Biochemist: The target is a DUF6957 domain-containing protein from Shewanella: MTEKLAQQAEITAELFSLEGIPTAYGCRMDDIEQMKLHCKSIQPFKAWCVVSEWIIWIIDVPQGTPGTHPIKELVLANHIIEDGQGRFPSGGWVRTTMVIHTHHNCIFETNNTFYILVGSGNSKRLSLNEFGQKIKLFSQIY

The starting nanobody, numbered sequentially like the target, is: QVQLVESGGGLVQPGRSLRLSCAASGYDIGKFNMAWYRQAPGKQRELVASISILGRTYYADSVKGRFTISRDNGKNTVYLQMNSLKPEDTAVYYCNVPQLDYWGQGTQVTVSS

Backbone model:
Amino acid sequence: MTEKLAQQAEITAELFSLEGIPTAYGCRMDDIEQMKLHCKSIQPFKAWCVVSEWIIWIIDVPQGTPGTHPIKELVLANHIIEDGQGRFPSGGWVRTTMVIHTHHNCIFETNNTFYILVGSGNSKRLSLNEFGQKIKLFSQIY
Amino acid sequence: QVQLVESGGGLVQPGRSLRLSCAASGYDIGKFNMAWYRQAPGKQRELVASISILGRTYYADSVKGRFTISRDNGKNTVYLQMNSLKPEDTAVYYCNVPQLDYWGQGTQVTVSS
Repeated sequence: MTEKLAQQAEITAELFSLEGIPTAYGCRMDDIEQMKLHCKSIQPFKAWCVVSEWIIWIIDVPQGTPGTHPIKELVLANHIIEDGQGRFPSGGWVRTTMVIHTHHNCIFETNNTFYILVGSGNSKRLSLNEFGQKIKLFSQIY
Repeated sequence: QVQLVESGGGLVQPGRSLRLSCAASGYDIGKFNMAWYRQAPGKQRELVASISILGRTYYADSVKGRFTISRDNGKNTVYLQMNSLKPEDTAVYYCNVPQLDYWGQGTQVTVSS
């Protein structure tokens, strides 16, 4: 039991790594309230979640047509500042579903949630195989 | 091998201070968020404070300005400094690692005149 927990902690630490290539995305703490208002102007009833300490996973999804790749993105955030619907506690973490739109350089929209990314953060490019391995590990832990 | 051990609880008079410690072993606290929860008899466990990997803190409104969470990664320990204690702060206090869902055994804090 204890050895399994130590191994699981080490594997989990790798899943939550923020190492990557710096991005230009993110807003300041002072901008959060304005970004919440912008989310409401786009889709007034969609949930919003303010996060920090984040990384964007950029996933290369192969296609049958040579020379084109659909790029899929999602966000892993190690710190939830505030979830507007109270679904997740502050101090928790989130891995989003796929991002469908980005607004104002800091609002990453999924089908069900606007994620407001606070502070600076990195991106990391993953192959589909690497992404699949990470998703499998999340399922085994959570 | 993985343990979270809380200490520093006790019986104190209102207005006094306590410092709780959560000593972790078997993993590196610097790679995870850490949180303090409390549970009073007959109530649900509630978040008191948290500190992120990069040092961002959160406090429940009921303790803001009175409690301070901090961490010492070199000692693999998280602290909760509790000032101006009130009878309403009486609870068992638990250390938690949100990403791992690890919990300590808890330490009792009782504030009574």

Structural biologist: Every structure and outcome here is computed by a prediction model, with nothing measured in a lab.

Biochemist: What does F32I/S52Y/I53L do to the nanobody?

Structural biologist: Binder Phe32 rests on the target's helical Ala9, Thr12 and Ala13. Binder Ser52 hydrogen-bonds to target Glu53 and touches His79, while binder Ile53 meets target Asn78. Predicted binding is greatly reduced, and the model finds no reliable pose. Tyrosine may crowd a small polar site, but any of the changes could be responsible. The start remains the baseline.

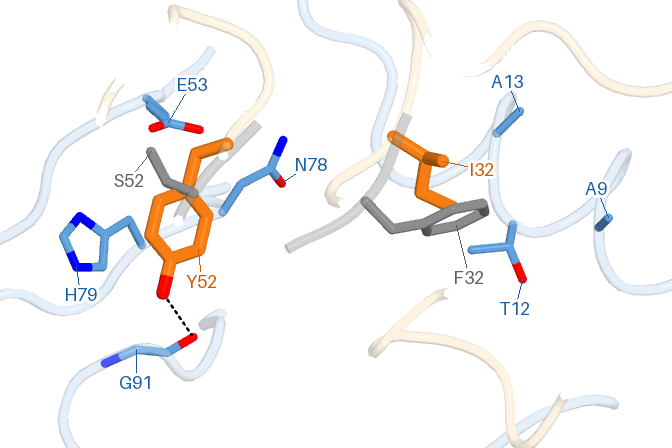
S52Y and F32I near target Ala9, Ala13, Glu53 and His79, with old side chains gray, new ones orange and target residues blue. Dashes in these pictures mark polar contacts in a single prediction; the text follows the consensus of the predictions, so the two can differ.

Biochemist: How about S52T/R56S?

Structural biologist: Both lie in CDR2. Binder Ser52 bonds to target Glu53, and binder Arg56 bonds to the target's own Ser52 while lying against His79 and Ile81. Predicted binding is improved, making this the baseline. The new Thr52 and Ser56 both hydrogen-bond to target Glu53 and touch His79, so short hydroxyl side chains seem to suit that carboxylate.

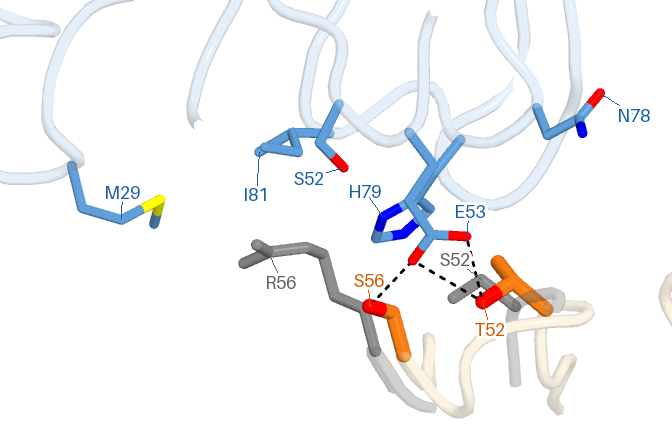
R56S and S52T beside target Ser52, Glu53, His79 and Ile81.

Biochemist: And P98Y/Q99V/L100W, in CDR3?

Structural biologist: Binder Pro98 grazes target Trp93, binder Gln99 contacts target Phe16 and bonds through its backbone to Tyr142, and binder Leu100 sits on target Ala9 and Thr12. By the model, this mutant is far less likely to bind. It has no dependable placement, perhaps because the added rings are too bulky.

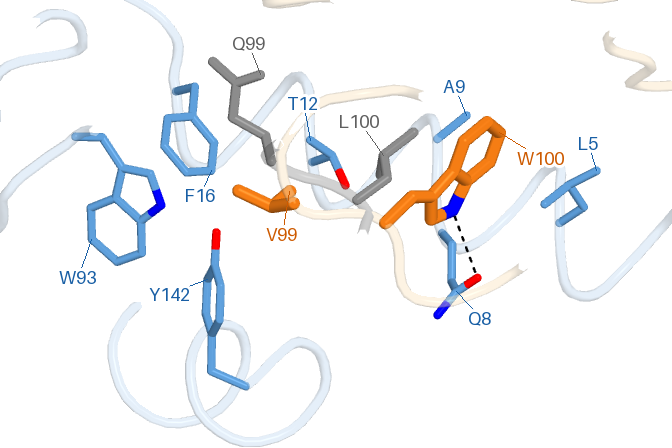
Q99V and L100W with target Ala9, Thr12, Phe16 and Trp93.

Biochemist: What happens with S56K/P98Q/L100V?

Structural biologist: Binder Ser56 bonds to target Glu53, Pro98 skims target Trp93, and Leu100 covers target Ala9 and Thr12. Predicted binding is reduced. The new Gln98 gains hydrogen bonds to target Gly91 and Trp93, but Lys56 loses the Glu53 bond and Val100 no longer reaches Ala9. Other contacts with target Leu5 and Ala9 also go, suggesting a looser hold on the helix.

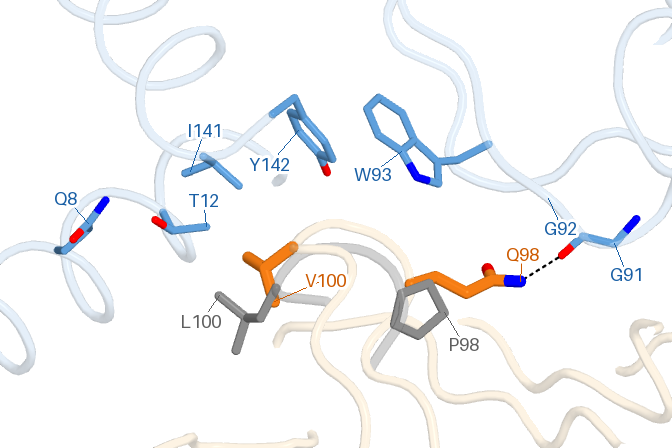
L100V and P98Q near target Thr12, Gly91 and Trp93.

Biochemist: What about F32G/S56Y?

Structural biologist: Binder Phe32 lies along the target helix, and Ser56 engages target Glu53 and His79. Predicted binding is sharply reduced, with no trustworthy pose. Glycine probably leaves the helix uncovered, and tyrosine may not fit where serine does.

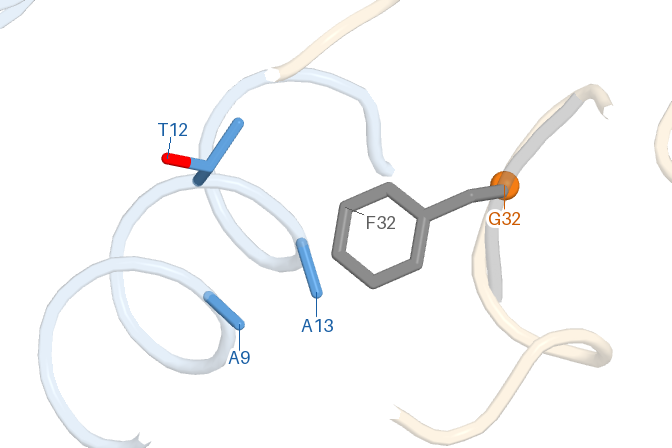
F32G, laid onto the baseline pose, opposite target Ala9, Thr12 and Ala13.

Biochemist: How does S56H/Y58Q/Q99A fare?

Structural biologist: Binder Ser56 bonds to target Glu53, Tyr58 lies over target Ser90 and Gly91, and Gln99 meets target Phe16 and Tyr142. The model makes this mutant much less likely to bind and cannot place it with confidence. Several separate contacts are disturbed at once, so the cost may be shared.

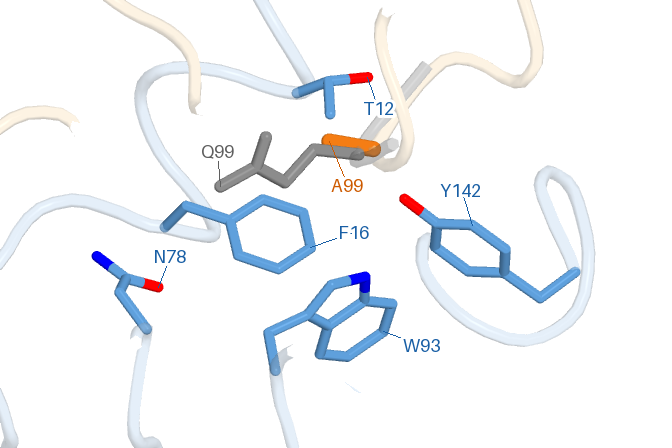
Q99A, laid onto the baseline pose, near target Phe16, Trp93 and Tyr142.

Biochemist: And F32M/S50Q?

Structural biologist: Binder Phe32 covers target Ala9, Thr12 and Ala13, and binder Ser50 bonds to the backbone of target Gly91. Predicted binding is greatly reduced. Both replacements keep those contacts, and Gln50 adds a bond to target His79. However, binder Tyr58 shifts from target Ser90 and Gly91 to target Ser52, and binder Tyr102 loses its bond to target Leu5. That rearrangement may matter, though the contacts don't explain so large a drop.

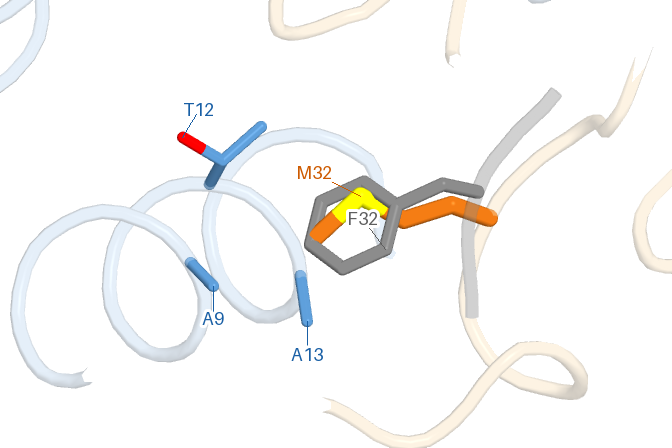
F32M against target Ala9, Thr12 and Ala13.

Biochemist: What comes of N33S/L54R?

Structural biologist: Binder Asn33 hydrogen-bonds to the backbone of target Asn78, and binder Leu54 leans on target Glu53. This mutant is less likely to bind, by the model. Arg54 still touches Glu53, but Ser33 hardly reaches Asn78, plausibly because it is too short. Amid other shifts, binder Ser56 loses its Glu53 bond.

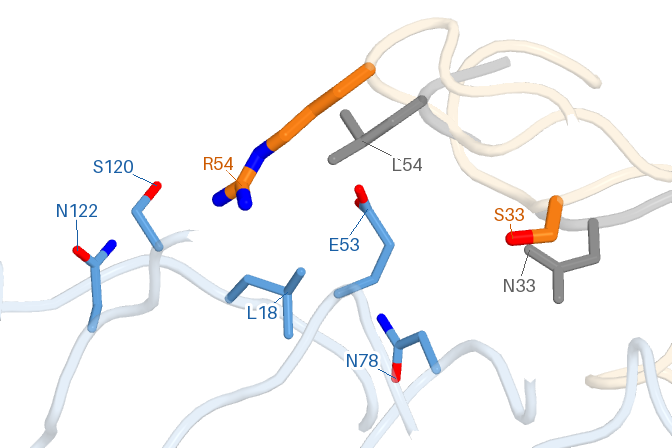
L54R and N33S with target Leu18, Glu53 and Asn78.

Biochemist: What about T57R/L100E?

Structural biologist: Binder Thr57 only brushes target His79, while Leu100 rests on target Ala9 and Thr12. Predicted binding is strongly reduced, and no convincing pose emerges. Putting a carboxylate against those methyl groups is probably costly, although the arginine could contribute.

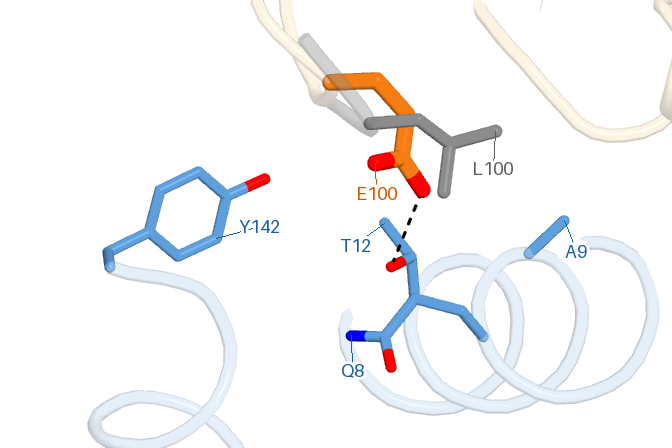
L100E near target Gln8, Ala9 and Thr12.

Biochemist: And F32Y/Y102D?

Structural biologist: Both binder residues face the target helix, Phe32 at Ala9, Thr12 and Ala13, and Tyr102 bonding to the Leu5 backbone. By the model, binding is far less likely. Tyr32 keeps the packing and adds a bond to the Ala9 backbone, but Asp102 scarcely meets Leu5, and binder Tyr58 leaves target Ser90 and Gly91. Those losses may outweigh the new contacts.

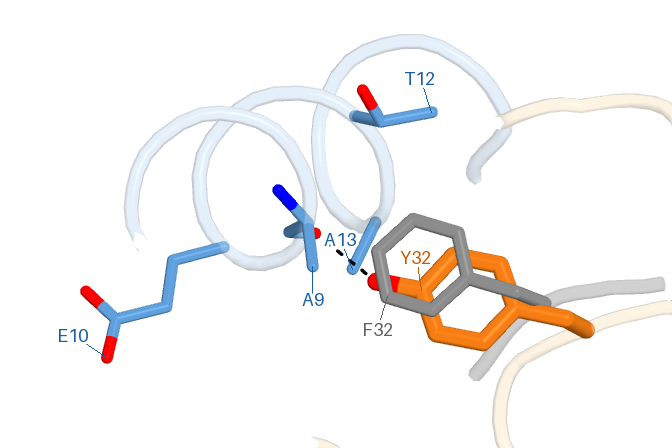
F32Y beside target Ala9, Glu10, Thr12 and Ala13.

Biochemist: What does Y58I/L100F do?

Structural biologist: Binder Tyr58 covers target Ser90 and Gly91, and Leu100 touches target Ala9 and Thr12. Predicted binding is greatly reduced, without a reliable pose. Both replacements are hydrophobic, so shape presumably matters at one or both sites.

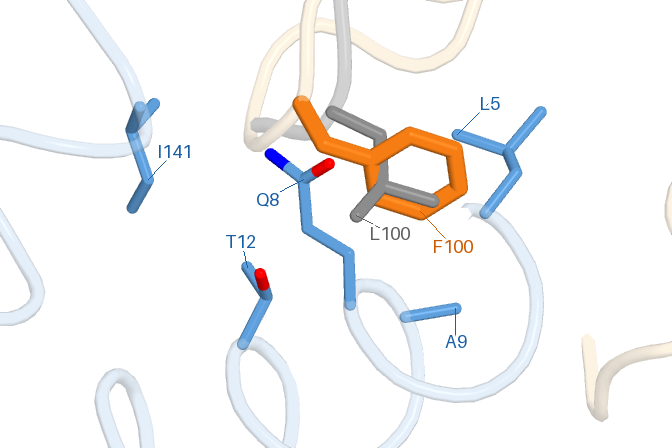
L100F with target Leu5, Ala9, Thr12 and Ile141.

Biochemist: How about P98M/D101N?

Structural biologist: Binder Pro98 just grazes target Trp93, and binder Asp101 has no consistent partner. The model rates this mutant more likely to bind, and it becomes the baseline. Met98 lightly touches target Gly91, Gly92 and Trp93, Asn101 settles against target Tyr142, and binder Tyr27 gains target Ala9. Extra packing or removal of the charge could help, but neither change is isolated.

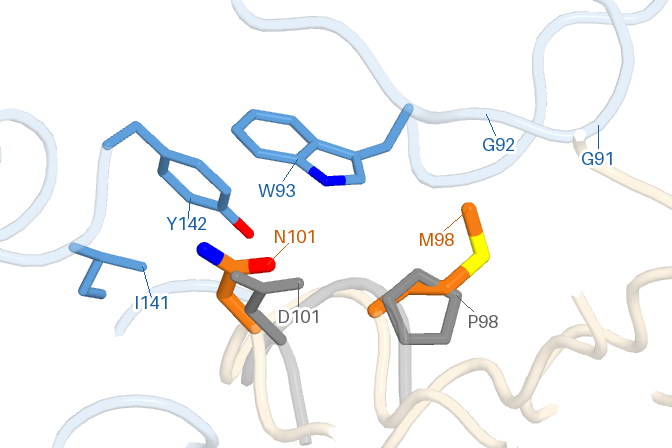
P98M and D101N near target Gly91, Gly92, Trp93 and Tyr142.

Biochemist: And Q99Y/L100P?

Structural biologist: Binder Gln99 lies against target Phe16, and Leu100 against target Ala9 and Thr12. Predicted binding is sharply reduced, leaving the pose uncertain. Proline may distort CDR3, or tyrosine may be too large for its site.

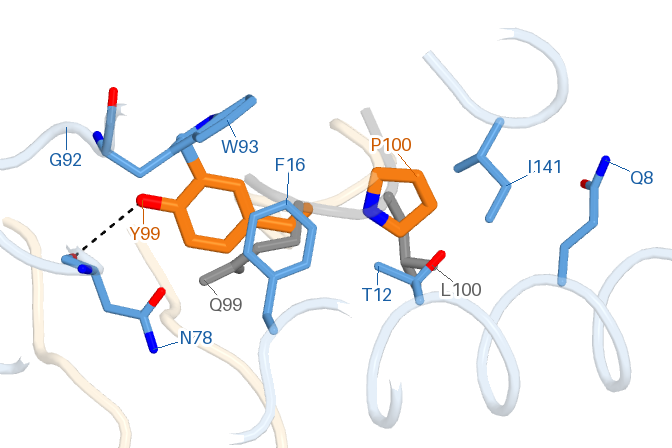
Q99Y and L100P with target Thr12, Phe16 and Trp93.

Biochemist: What happens with M98E/L100Y?

Structural biologist: Binder Met98 skims target Gly91 through Trp93, while Leu100 sits on the target helix. This mutant is much less likely to bind, by the model, which settles on no clear placement. A partly buried charge or an oversized ring could explain it.

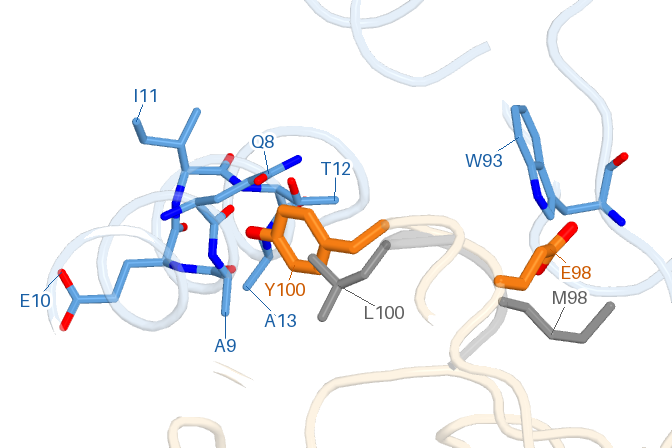
M98E and L100Y, laid onto the baseline pose, near target Ala9, Thr12 and Trp93.

Biochemist: How does D28S/T52S/L54R fare?

Structural biologist: Binder Asp28 makes no lasting contact, Thr52 bonds to target Glu53 and touches His79, and Leu54 rests on target Glu53. Predicted binding is improved, so these changes join the baseline. Binder Ser28 stays free, Ser52 keeps the bond, and Arg54 spans target Leu18 and Glu53, possibly helped by charge attraction. Binder Met98 now packs against target Gly91 and Gly92. L54R also appears in the unfavorable N33S/L54R, which hints that N33S is the problem there, though the backgrounds differ.

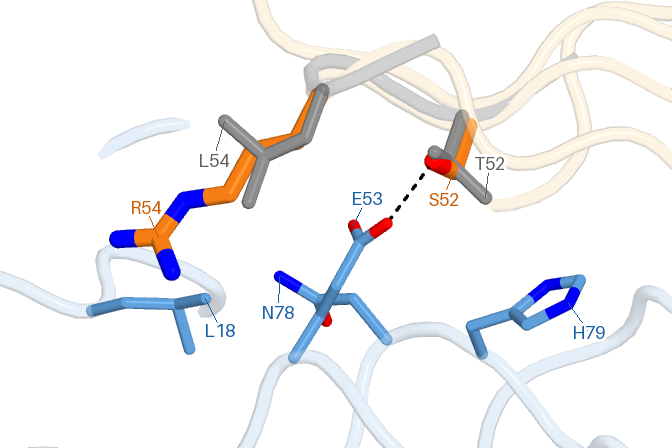
T52S and L54R beside target Leu18, Glu53 and His79.

Biochemist: Which design is best overall?

Structural biologist: This one, with predicted binding greatly improved over the start and a confidently modelled interface. It carries D28S/L54R/R56S/P98M/D101N, with position 52 back to serine: QVQLVESGGGLVQPGRSLRLSCAASGYSIGKFNMAWYRQAPGKQRELVASISIRGSTYYADSVKGRFTISRDNGKNTVYLQMNSLKPEDTAVYYCNVMQLNYWGQGTQVTVSS

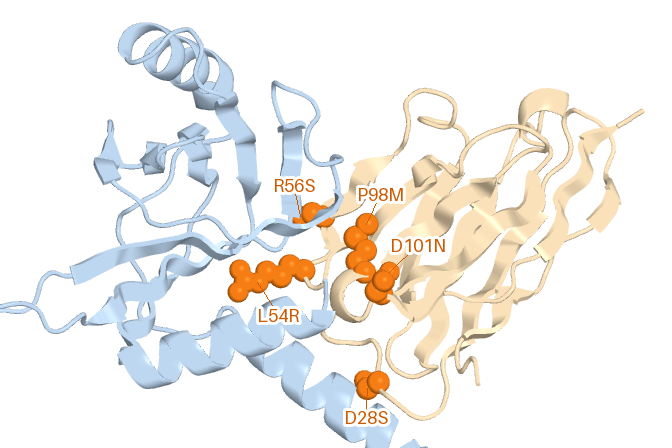
The final complex, with the target pale blue, the binder pale orange and side chains that differ from the start as orange spheres.

Biochemist: So what does this target want from a binder?

Structural biologist: On the target helix around Ala9, Thr12 and Ala13, the predictions favor nonpolar cover from binder Phe32 and Leu100, with Tyr27 and Tyr102 reaching target Leu5 and Gln99 meeting target Phe16 and Trp93. Around target Glu53, they favor small hydroxyl side chains at binder positions 52 and 56 and accommodate arginine at 54. Binder Asn33 and Ser50 supply hydrogen bonds to the target backbone, while Tyr58 and Met98 cover target Ser90 through Gly92, with a neutral asparagine at binder position 101.

They argue against bulky residues at binder positions 52 and 56, and against replacing Phe32, Tyr58, Gln99 or Leu100, since every mutant doing so has reduced predicted binding. Those changes always come with others, so the pattern is firmer than the verdict on any single substitution.